Q: What chemical problem does this site pose for an antibody?

A: It mixes acidic side chains with tryptophans and some basic residues, across a short strand and several loops. A binder has to cover the rings without burying charges unpaired. The target is a ShKT domain-containing protein from unclassified Candidatus Altiarchaeales. All structures and outcomes here are computed, not measured.

Q: The target sequence is: MNSDCGSSSVSYYCKIELLGDEHQPTVRGDAVYRVTTVPICRDPGTPWARCETIRRERLWDRCEEWEHCIDGCHTCVPKGCGCPS

The starting antibody Fv is: VH: DVQLQESGPSLVKPSQTLSLTCSVTGDSVTRRSWSWIRKFPGNRLEYMGYVRYSGITNYNPSLKSRISITRDTSKNQYYLDLNSVTTEDTATYYCANRALSYWGQGTLVTVSA VL: DIVLTQSPATLSVTPGNSVSLSCRASQSVSNFLHWYQQKSHESPRLLIKFASTLLSGIPSRFSGSGSGTDFTLSINSVETEDFGMYFCQQHAGYTLTFGGGTKLEIK

This is the structural model for those sequences.
Amino acid sequence: MNSDCGSSSVSYYCKIELLGDEHQPTVRGDAVYRVTTVPICRDPGTPWARCETIRRERLWDRCEEWEHCIDGCHTCVPKGCGCPS
Amino acid sequence: DVQLQESGPSLVKPSQTLSLTCSVTGDSVTRRSWSWIRKFPGNRLEYMGYVRYSGITNYNPSLKSRISITRDTSKNQYYLDLNSVTTEDTATYYCANRALSYWGQGTLVTVSA
Amino acid sequence: DIVLTQSPATLSVTPGNSVSLSCRASQSVSNFLHWYQQKSHESPRLLIKFASTLLSGIPSRFSGSGSGTDFTLSINSVETEDFGMYFCQQHAGYTLTFGGGTKLEIK
Repeated sequence: MNSDCGSSSVSYYCKIELLGDEHQPTVRGDAVYRVTTVPICRDPGTPWARCETIRRERLWDRCEEWEHCIDGCHTCVPKGCGCPS
Repeated sequence: DVQLQESGPSLVKPSQTLSLTCSVTGDSVTRRSWSWIRKFPGNRLEYMGYVRYSGITNYNPSLKSRISITRDTSKNQYYLDLNSVTTEDTATYYCANRALSYWGQGTLVTVSA
Repeated sequence: DIVLTQSPATLSVTPGNSVSLSCRASQSVSNFLHWYQQKSHESPRLLIKFASTLLSGIPSRFSGSGSGTDFTLSINSVETEDFGMYFCQQHAGYTLTFGGGTKLEIK
């Protein structure tokens, strides 16, 4: 069973992105990426059963020009502010 | 170019819910943070709140118990719901991106018995 | 909340003259202050972002200056199309706030 391989987890990290569109990519800015790590059981109920980890990440939030990203924070925050709880 | 258009009733009775729609063209409603602003008689502007790219909302504390901002990605729209209105909620309501560089034309909502 | 105080409340000017509009913040906003124009029956229009950056398409007679708590919008040689309301706005905190506005009117 996938639950036998541990629990899913969520974390956040910061990346600099091109935040414009493909026709006028003009502005670079901070972005928050959300990472989900999901343990799964391959070949359950067989002698070859094994635990593997699927790591998925996606763009979660885009910072405005006056905002920044803090590693581990789930949201962009105003420059000079910390992560809200 | 991003364009915004407010729609909804122009007259709402006290104690009812004021519901407005912002239709967005030229961008996806989920690619930006979007806000609502209102202008009272006497030219005072009040920032009401926003919804982030992530779906997280932030509301003006003076409105926190009464305000809701939501999105519908299939219609490319976002919405304002303001509960339990009084005549003091009479204002012109604007939708805008969070940077306030794109504004709708505004819609006057009168709260009257 | 950060309070933005604009002065004067009303400014009367003859076209061709120059004016300065003041915006004072209750605490430092660094350069995270913007200026908007709103003419009668129109939506607000962003003129200047980050205290001094003039947006594309805005006439060069508009300029902004200041940082921290004291900010100025200057209009060199006012034209008849410039009359209306002017607002400052900050985003240094979690809640955006507007100033009370200055009405620019013909003398």

How does the starting design sit?

A: Numbering is sequential along each chain, with H: marking the heavy chain, L: the light chain and no prefix the target. CDR-H2 lies along the Trp60 to Arg62 strand, while CDR-H3 and the light chain surround Trp66. Each candidate is compared with the parent, the best design so far.

Q: What do L:Phe50Leu and L:Tyr94Gln do?

A: They are expected to reduce affinity. In CDR-L2, L:Phe50 rests against Glu65 and Trp66, but leucine only grazes Glu65. In CDR-L3, L:Tyr94 covers Pro78 and Cys81 and hydrogen-bonds to the Gly82 backbone, whereas glutamine holds no lasting contact. Losing either ring could be responsible.

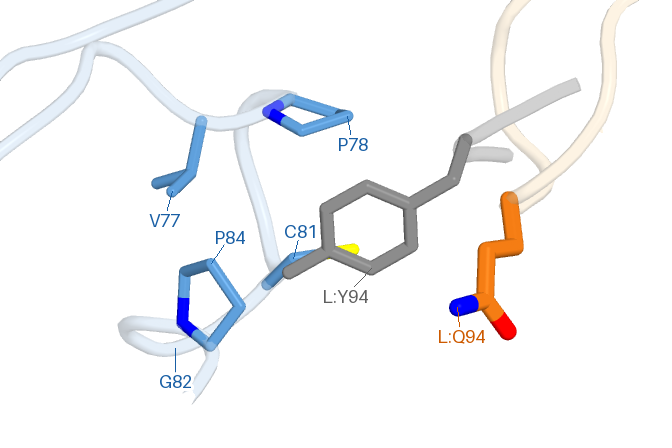
L:Tyr94Gln near Pro78, Cys81 and Gly82, with the old side chain gray, the new one orange and target residues blue. These views use one predicted model apiece and draw its polar contacts as dashes; the text goes by what most predictions agree on, which may be fewer bonds.

Q: And H:Ala99Thr, in CDR-H3?

A: This is expected to reduce affinity. Alanine sits against Trp66, and with threonine the complex cannot be placed reliably. A branched side chain may be too bulky there.

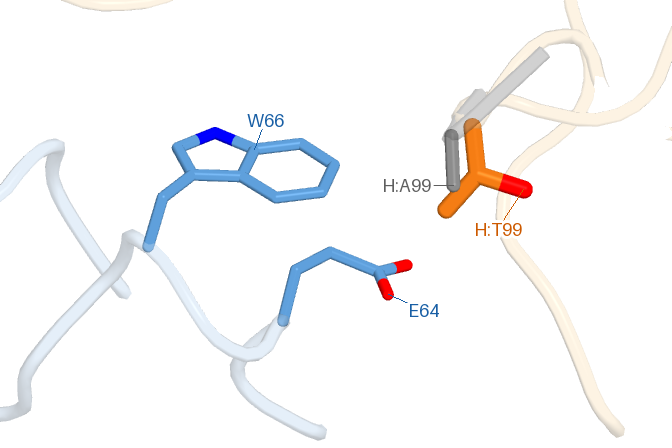
H:Ala99Thr beside Glu64 and Trp66.

Q: What about L:Ala92Ser, in CDR-L3?

A: Predicted affinity is essentially unchanged, and the parent stays. Alanine only brushes Pro78 and Cys81, so little is lost when serine makes no stable contact.

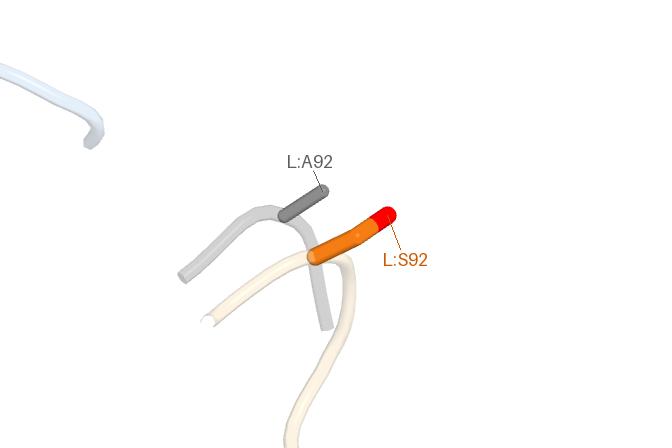
L:Ala92Ser, with no target residue near enough to draw.

Q: How does a candidate with H:Ser54Thr, H:Ala99Ile, L:Phe32Trp and L:Phe50Glu fare?

A: It is expected to reduce affinity, and its binding mode is uncertain. In the parent, H:Ser54 meets Trp60 and Asp61, and the other three positions touch Trp66, with L:Phe32 of CDR-L1 also reaching Lys79. Crowding at H:99 or a new acid beside Glu65 could hurt, but neither is isolated.

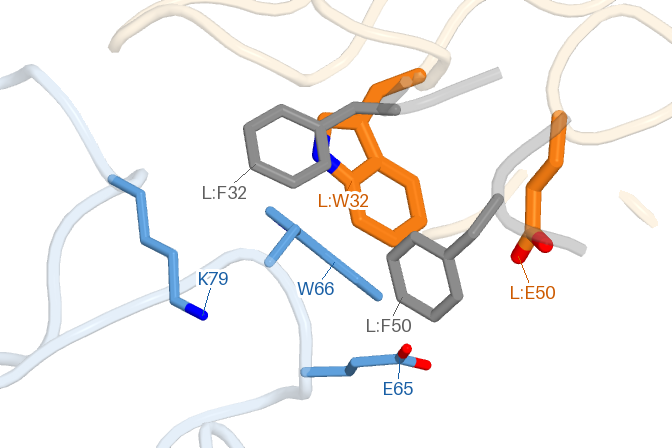
L:Phe32Trp and L:Phe50Glu near Glu65, Trp66 and Lys79.

Q: And H:Arg52Ala, H:Tyr53Ser, L:Ala92Ile and L:Tyr94Ile?

A: A large reduction in affinity is expected, with no dependable pose. H:Arg52 in CDR-H2 forms salt bridges with Asp61 and Glu67 and hydrogen bonds with Thr75 and the Arg62 backbone, which a methyl group cannot replace. The H:Tyr53 ring along the strand and the L:Tyr94 ring also go, so the cause may be shared.

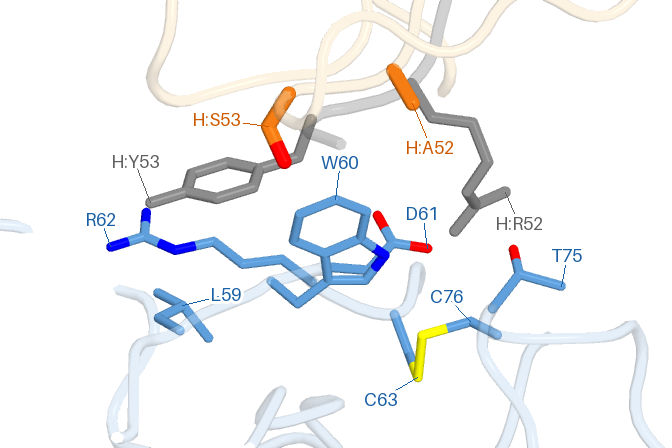
H:Tyr53Ser and H:Arg52Ala near Trp60, Asp61 and Arg62, with the candidate laid onto the parent's pose.

Q: What follows from H:Tyr53Ile, H:Arg98His, L:Phe32Trp and L:Thr95Pro?

A: They are expected to enhance affinity, and this candidate becomes the parent. The pose shifts. H:Ile53 keeps Trp60, Asp61 and Arg62 but releases Leu59. In CDR-H3, H:His98 gives up arginine's salt bridge to Glu67 and lies against Glu64 as well as Trp66. L:Trp32 only skims Trp66 and Lys79, and L:95 in CDR-L3 stays out of contact. H:Asp1 meets the like-charged Glu22, while H:Arg52 loses Thr75 and L:Tyr94 loses Pro78. These contacts do not readily explain the gain.

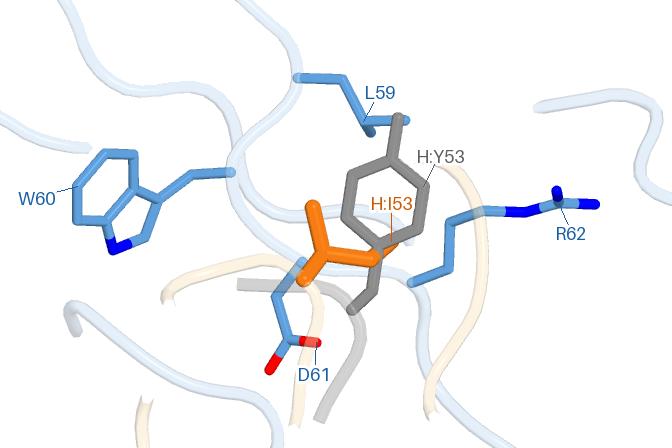
H:Tyr53Ile against Leu59, Trp60, Asp61 and Arg62.

Q: What about H:His98Lys with L:Gly93Arg?

A: The pair is expected to reduce affinity sharply, leaving no trustworthy pose. A flexible lysine may fit Glu64 and Trp66 less well than histidine's flat ring. Alternatively, arginine may disturb CDR-L3, where glycine has no regular target contact.

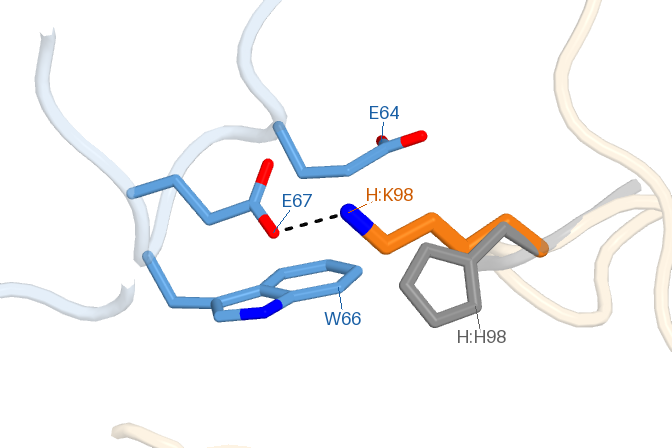
H:His98Lys near Glu64, Trp66 and Glu67.

Q: And H:Ser33Asp, H:Arg52Lys, H:Ser54Thr and H:Tyr102Lys?

A: Affinity is expected to fall steeply, and the model finds no clear placement. H:Ser33 in CDR-H1 borders Asp61 and Glu64, an awkward setting for another acid. Lysine keeps the charge of H:Arg52 but lacks its broad hydrogen-bonding group. The backbone bond from H:Ser54 to Trp60 and the CDR-H3 contacts of H:Tyr102 with Asp21 and His23 are also at stake.

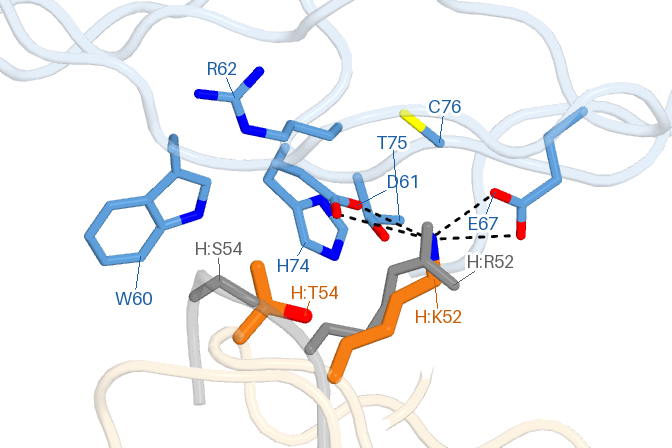
H:Arg52Lys and H:Ser54Thr near Trp60, Asp61, Arg62 and Glu67.

Q: What of H:Arg52Asn, H:Ile53Leu, H:Ala99Thr and L:Tyr94Leu?

A: This set is expected to reduce affinity greatly, with the pose unresolved. Neutral asparagine cannot form salt bridges with Asp61 and Glu67, and threonine at H:99 is already unfavorable alone. The leucines replace a strand contact and a ring that here just brushes Trp66 and Glu67; their share is unknown.

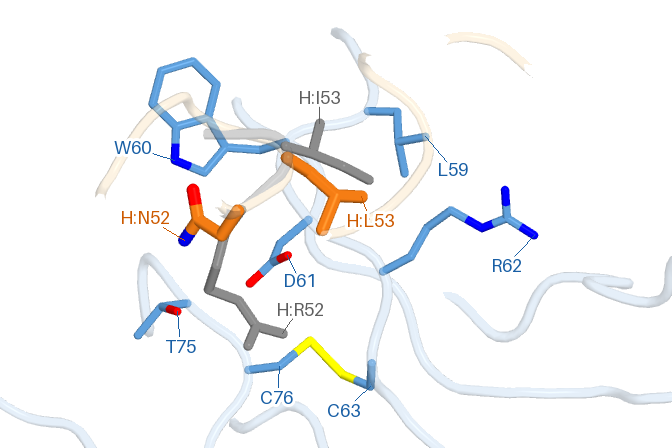
H:Ile53Leu and H:Arg52Asn near Trp60, Asp61 and Arg62, with the candidate overlaid on the parent's pose.

Q: How about H:Arg31Lys and L:Ser56Lys?

A: Little change in affinity is expected, so neither is kept. In CDR-H1, H:Lys31 preserves the hydrogen bond from its backbone to Arg62 without arginine's close like-charge approach. L:56 in CDR-L2 loses a faint touch on His23, and H:Asp1 leaves Glu22. These changes seem peripheral.

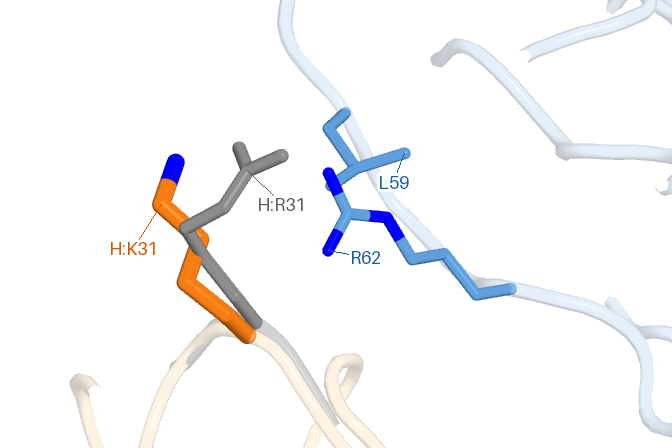
H:Arg31Lys beside Leu59 and Arg62.

Q: And L:His91Thr, in CDR-L3?

A: It is expected to enhance affinity and is carried forward. Threonine touches Trp66, as histidine does, while L:Tyr94 gains a hydrogen bond to Glu67 and regains Pro78. H:Asp1 comes off Glu22. The smaller side chain plausibly lets the loop settle closer.

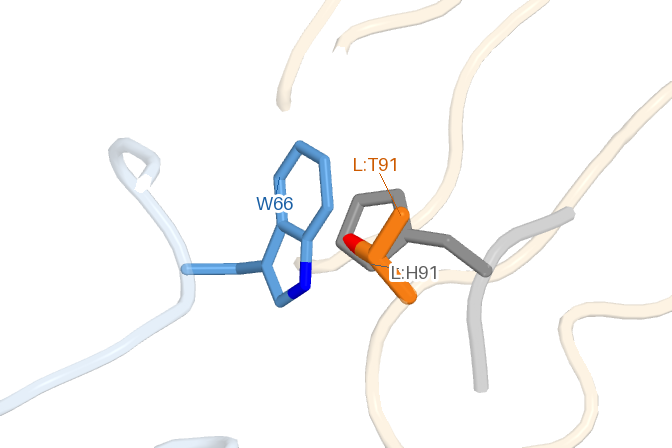
L:His91Thr beside Trp66.

Q: What happens with H:Arg52His, H:Ile53Thr, L:Trp32Phe and L:Phe50Tyr?

A: They are expected to reduce affinity severely, and no convincing pose emerges. Short, mostly neutral histidine is unlikely to span Asp61 and Glu67. H:53 also becomes more polar against the strand, and the rings on Glu65, Trp66 and Lys79 change, so blame cannot be assigned singly.

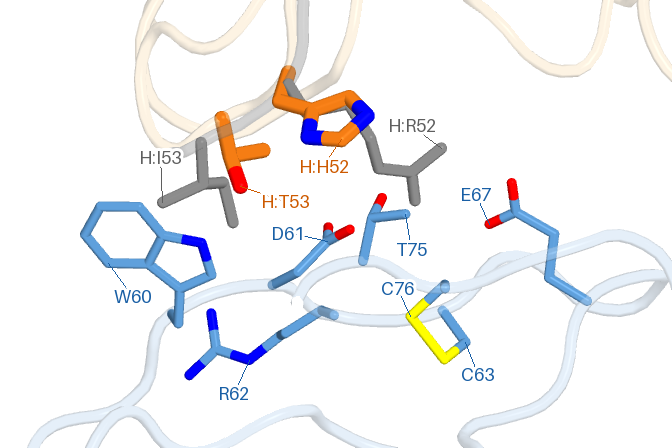
H:Arg52His and H:Ile53Thr near Asp61, Arg62 and Glu67.

Q: And H:Ile56Glu with H:Asn58Tyr, both in CDR-H2?

A: Enhanced affinity is expected, and both pass into the parent. Isoleucine merely leans on His74, whereas glutamate also hydrogen-bonds to it, a natural pairing for a carboxylate and an imidazole. H:58 makes no steady contact either way. Around Trp66, L:Tyr94 trades a hydrogen bond for packing, L:Leu96 joins and L:Trp32 withdraws. The His74 bond may help, though it is not tested alone.

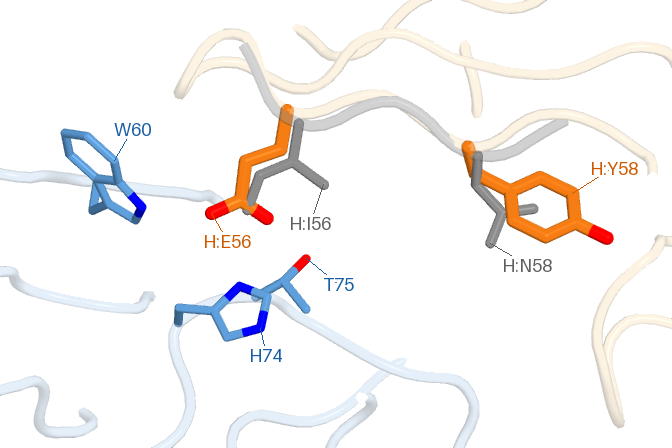
H:Ile56Glu and H:Asn58Tyr near Trp60, His74 and Thr75.

Q: What about H:Arg31Glu, H:Ser54Lys, L:Phe50Trp and L:Gly93Arg?

A: These are expected to reduce affinity substantially, and the pose moves. L:Trp50 reaches Pro25 and Val27 and bonds to Glu65, but leaves Trp66. H:Lys54 touches Trp60 and Asp61, H:Glu31 finds no partner, and L:Arg93 grazes Lys79. Although H:Ser33 gains Glu64 and H:Tyr50 gains Trp66, H:Arg52 loses its packing on Asp61 and its bond to the Arg62 backbone. The new contacts apparently cannot offset a loosened hold on the strand.

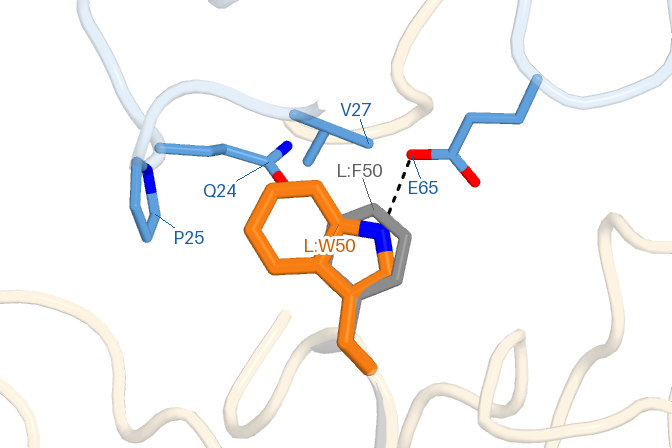
L:Phe50Trp near Pro25, Val27 and Glu65, with the parent laid onto the new pose.

Q: And H:Tyr102Lys alone?

A: Affinity is expected to stay level, and the parent stands. Tyrosine now scarcely reaches Asp21, and lysine forms no lasting contact, though H:Ile53 picks up Trp60. A positive charge near acids seems to offer little without pairing.

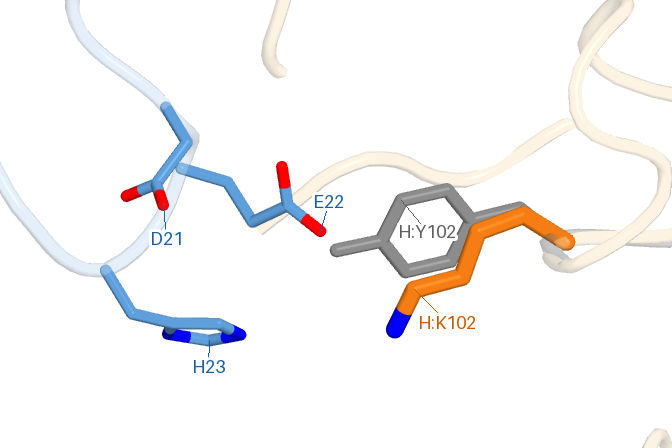
H:Tyr102Lys near Asp21, Glu22 and His23.

Q: What comes of H:Tyr50Phe, H:Ser54Ile, L:Phe50Lys and L:Tyr94Asp?

A: A large drop in affinity is expected. L:Lys50 gains a salt bridge to Glu65 but loses Trp66. L:Asp94 gives up Trp66 and the Glu67 bond, hardly reaching Pro78. H:Ile54 still touches Trp60 but lacks the backbone bond, and H:50 in CDR-H2 loses a slight contact with Thr75. Nearby, H:Ala99 gains Trp66, while H:Arg32 approaches the like-charged Arg62. The salt bridge seems poor payment for the lost rings and hydrogen bonds.

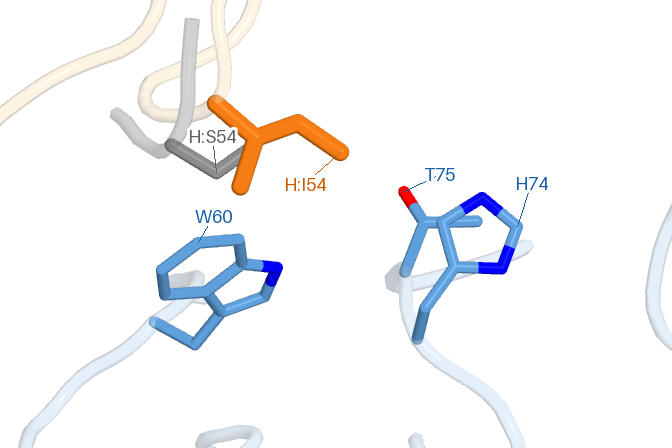
H:Ser54Ile near Trp60, His74 and Thr75.

Q: And H:Arg31Trp, H:Tyr50His, H:Ile53Val and L:Thr91Tyr?

A: The combination is expected to reduce affinity. H:Trp31 replaces a like-charge approach to Arg62 with packing and a backbone hydrogen bond, H:Val53 retains Asp61 and Arg62, and H:His50 misses Thr75. L:Tyr91 still meets Trp66 and L:Trp32 returns to it, but L:Phe50, L:Tyr94 and L:Leu96 all lose it. The bulky tyrosine may displace its neighbors.

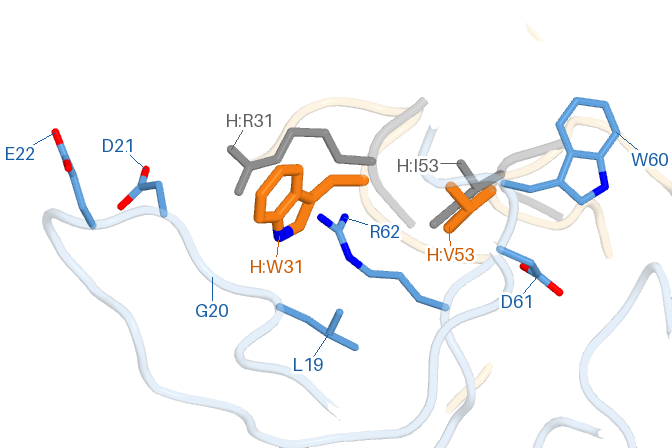
H:Ile53Val and H:Arg31Trp near Trp60, Asp61 and Arg62.

Q: Which design is best overall?

A: It carries H:Tyr53Ile, H:Ile56Glu, H:Asn58Tyr, H:Arg98His, L:Phe32Trp, L:His91Thr and L:Thr95Pro. Together they are expected to enhance affinity greatly over the start, although the modelled interface is only moderately confident.

Its sequence is: VH: DVQLQESGPSLVKPSQTLSLTCSVTGDSVTRRSWSWIRKFPGNRLEYMGYVRISGETYYNPSLKSRISITRDTSKNQYYLDLNSVTTEDTATYYCANHALSYWGQGTLVTVSA VL: DIVLTQSPATLSVTPGNSVSLSCRASQSVSNWLHWYQQKSHESPRLLIKFASTLLSGIPSRFSGSGSGTDFTLSINSVETEDFGMYFCQQTAGYPLTFGGGTKLEIK

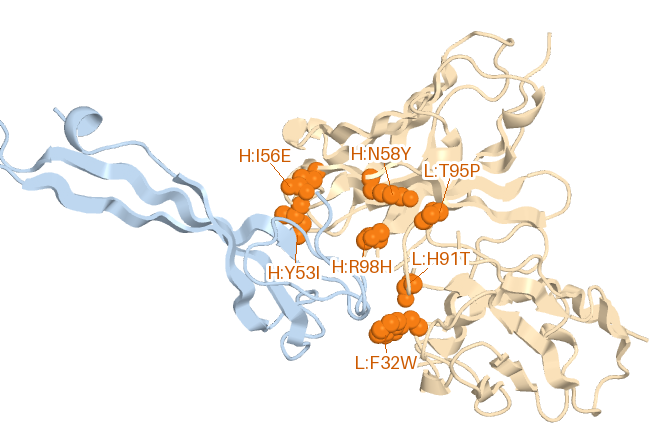
The final complex, with the target pale blue, the binder pale orange and side chains that differ from the start as orange spheres.

Q: What does this target want from a binder?

A: The predictions favor a firm hold on the strand and a close fit around Trp66. On the strand, that means arginine at H:52 for Asp61 and Glu67, isoleucine at H:53, and serine at H:54 with its backbone bonded to Trp60. Nearby, glutamate at H:56 suits His74. Around Trp66, they favor rings at H:98, L:50 and L:94, leucine at L:96 and a compact threonine at L:91. L:Lys49 in the framework pairs with Glu65, and L:Trp32 covers Lys79 and Gly80.

They disfavor branching at H:99. Every candidate that replaces H:Arg52, H:Ser54, L:Phe50 or L:Tyr94 also has lower predicted affinity, though always alongside other mutations. Charges or bulk that disturb these contacts are best avoided, even when they add contacts elsewhere.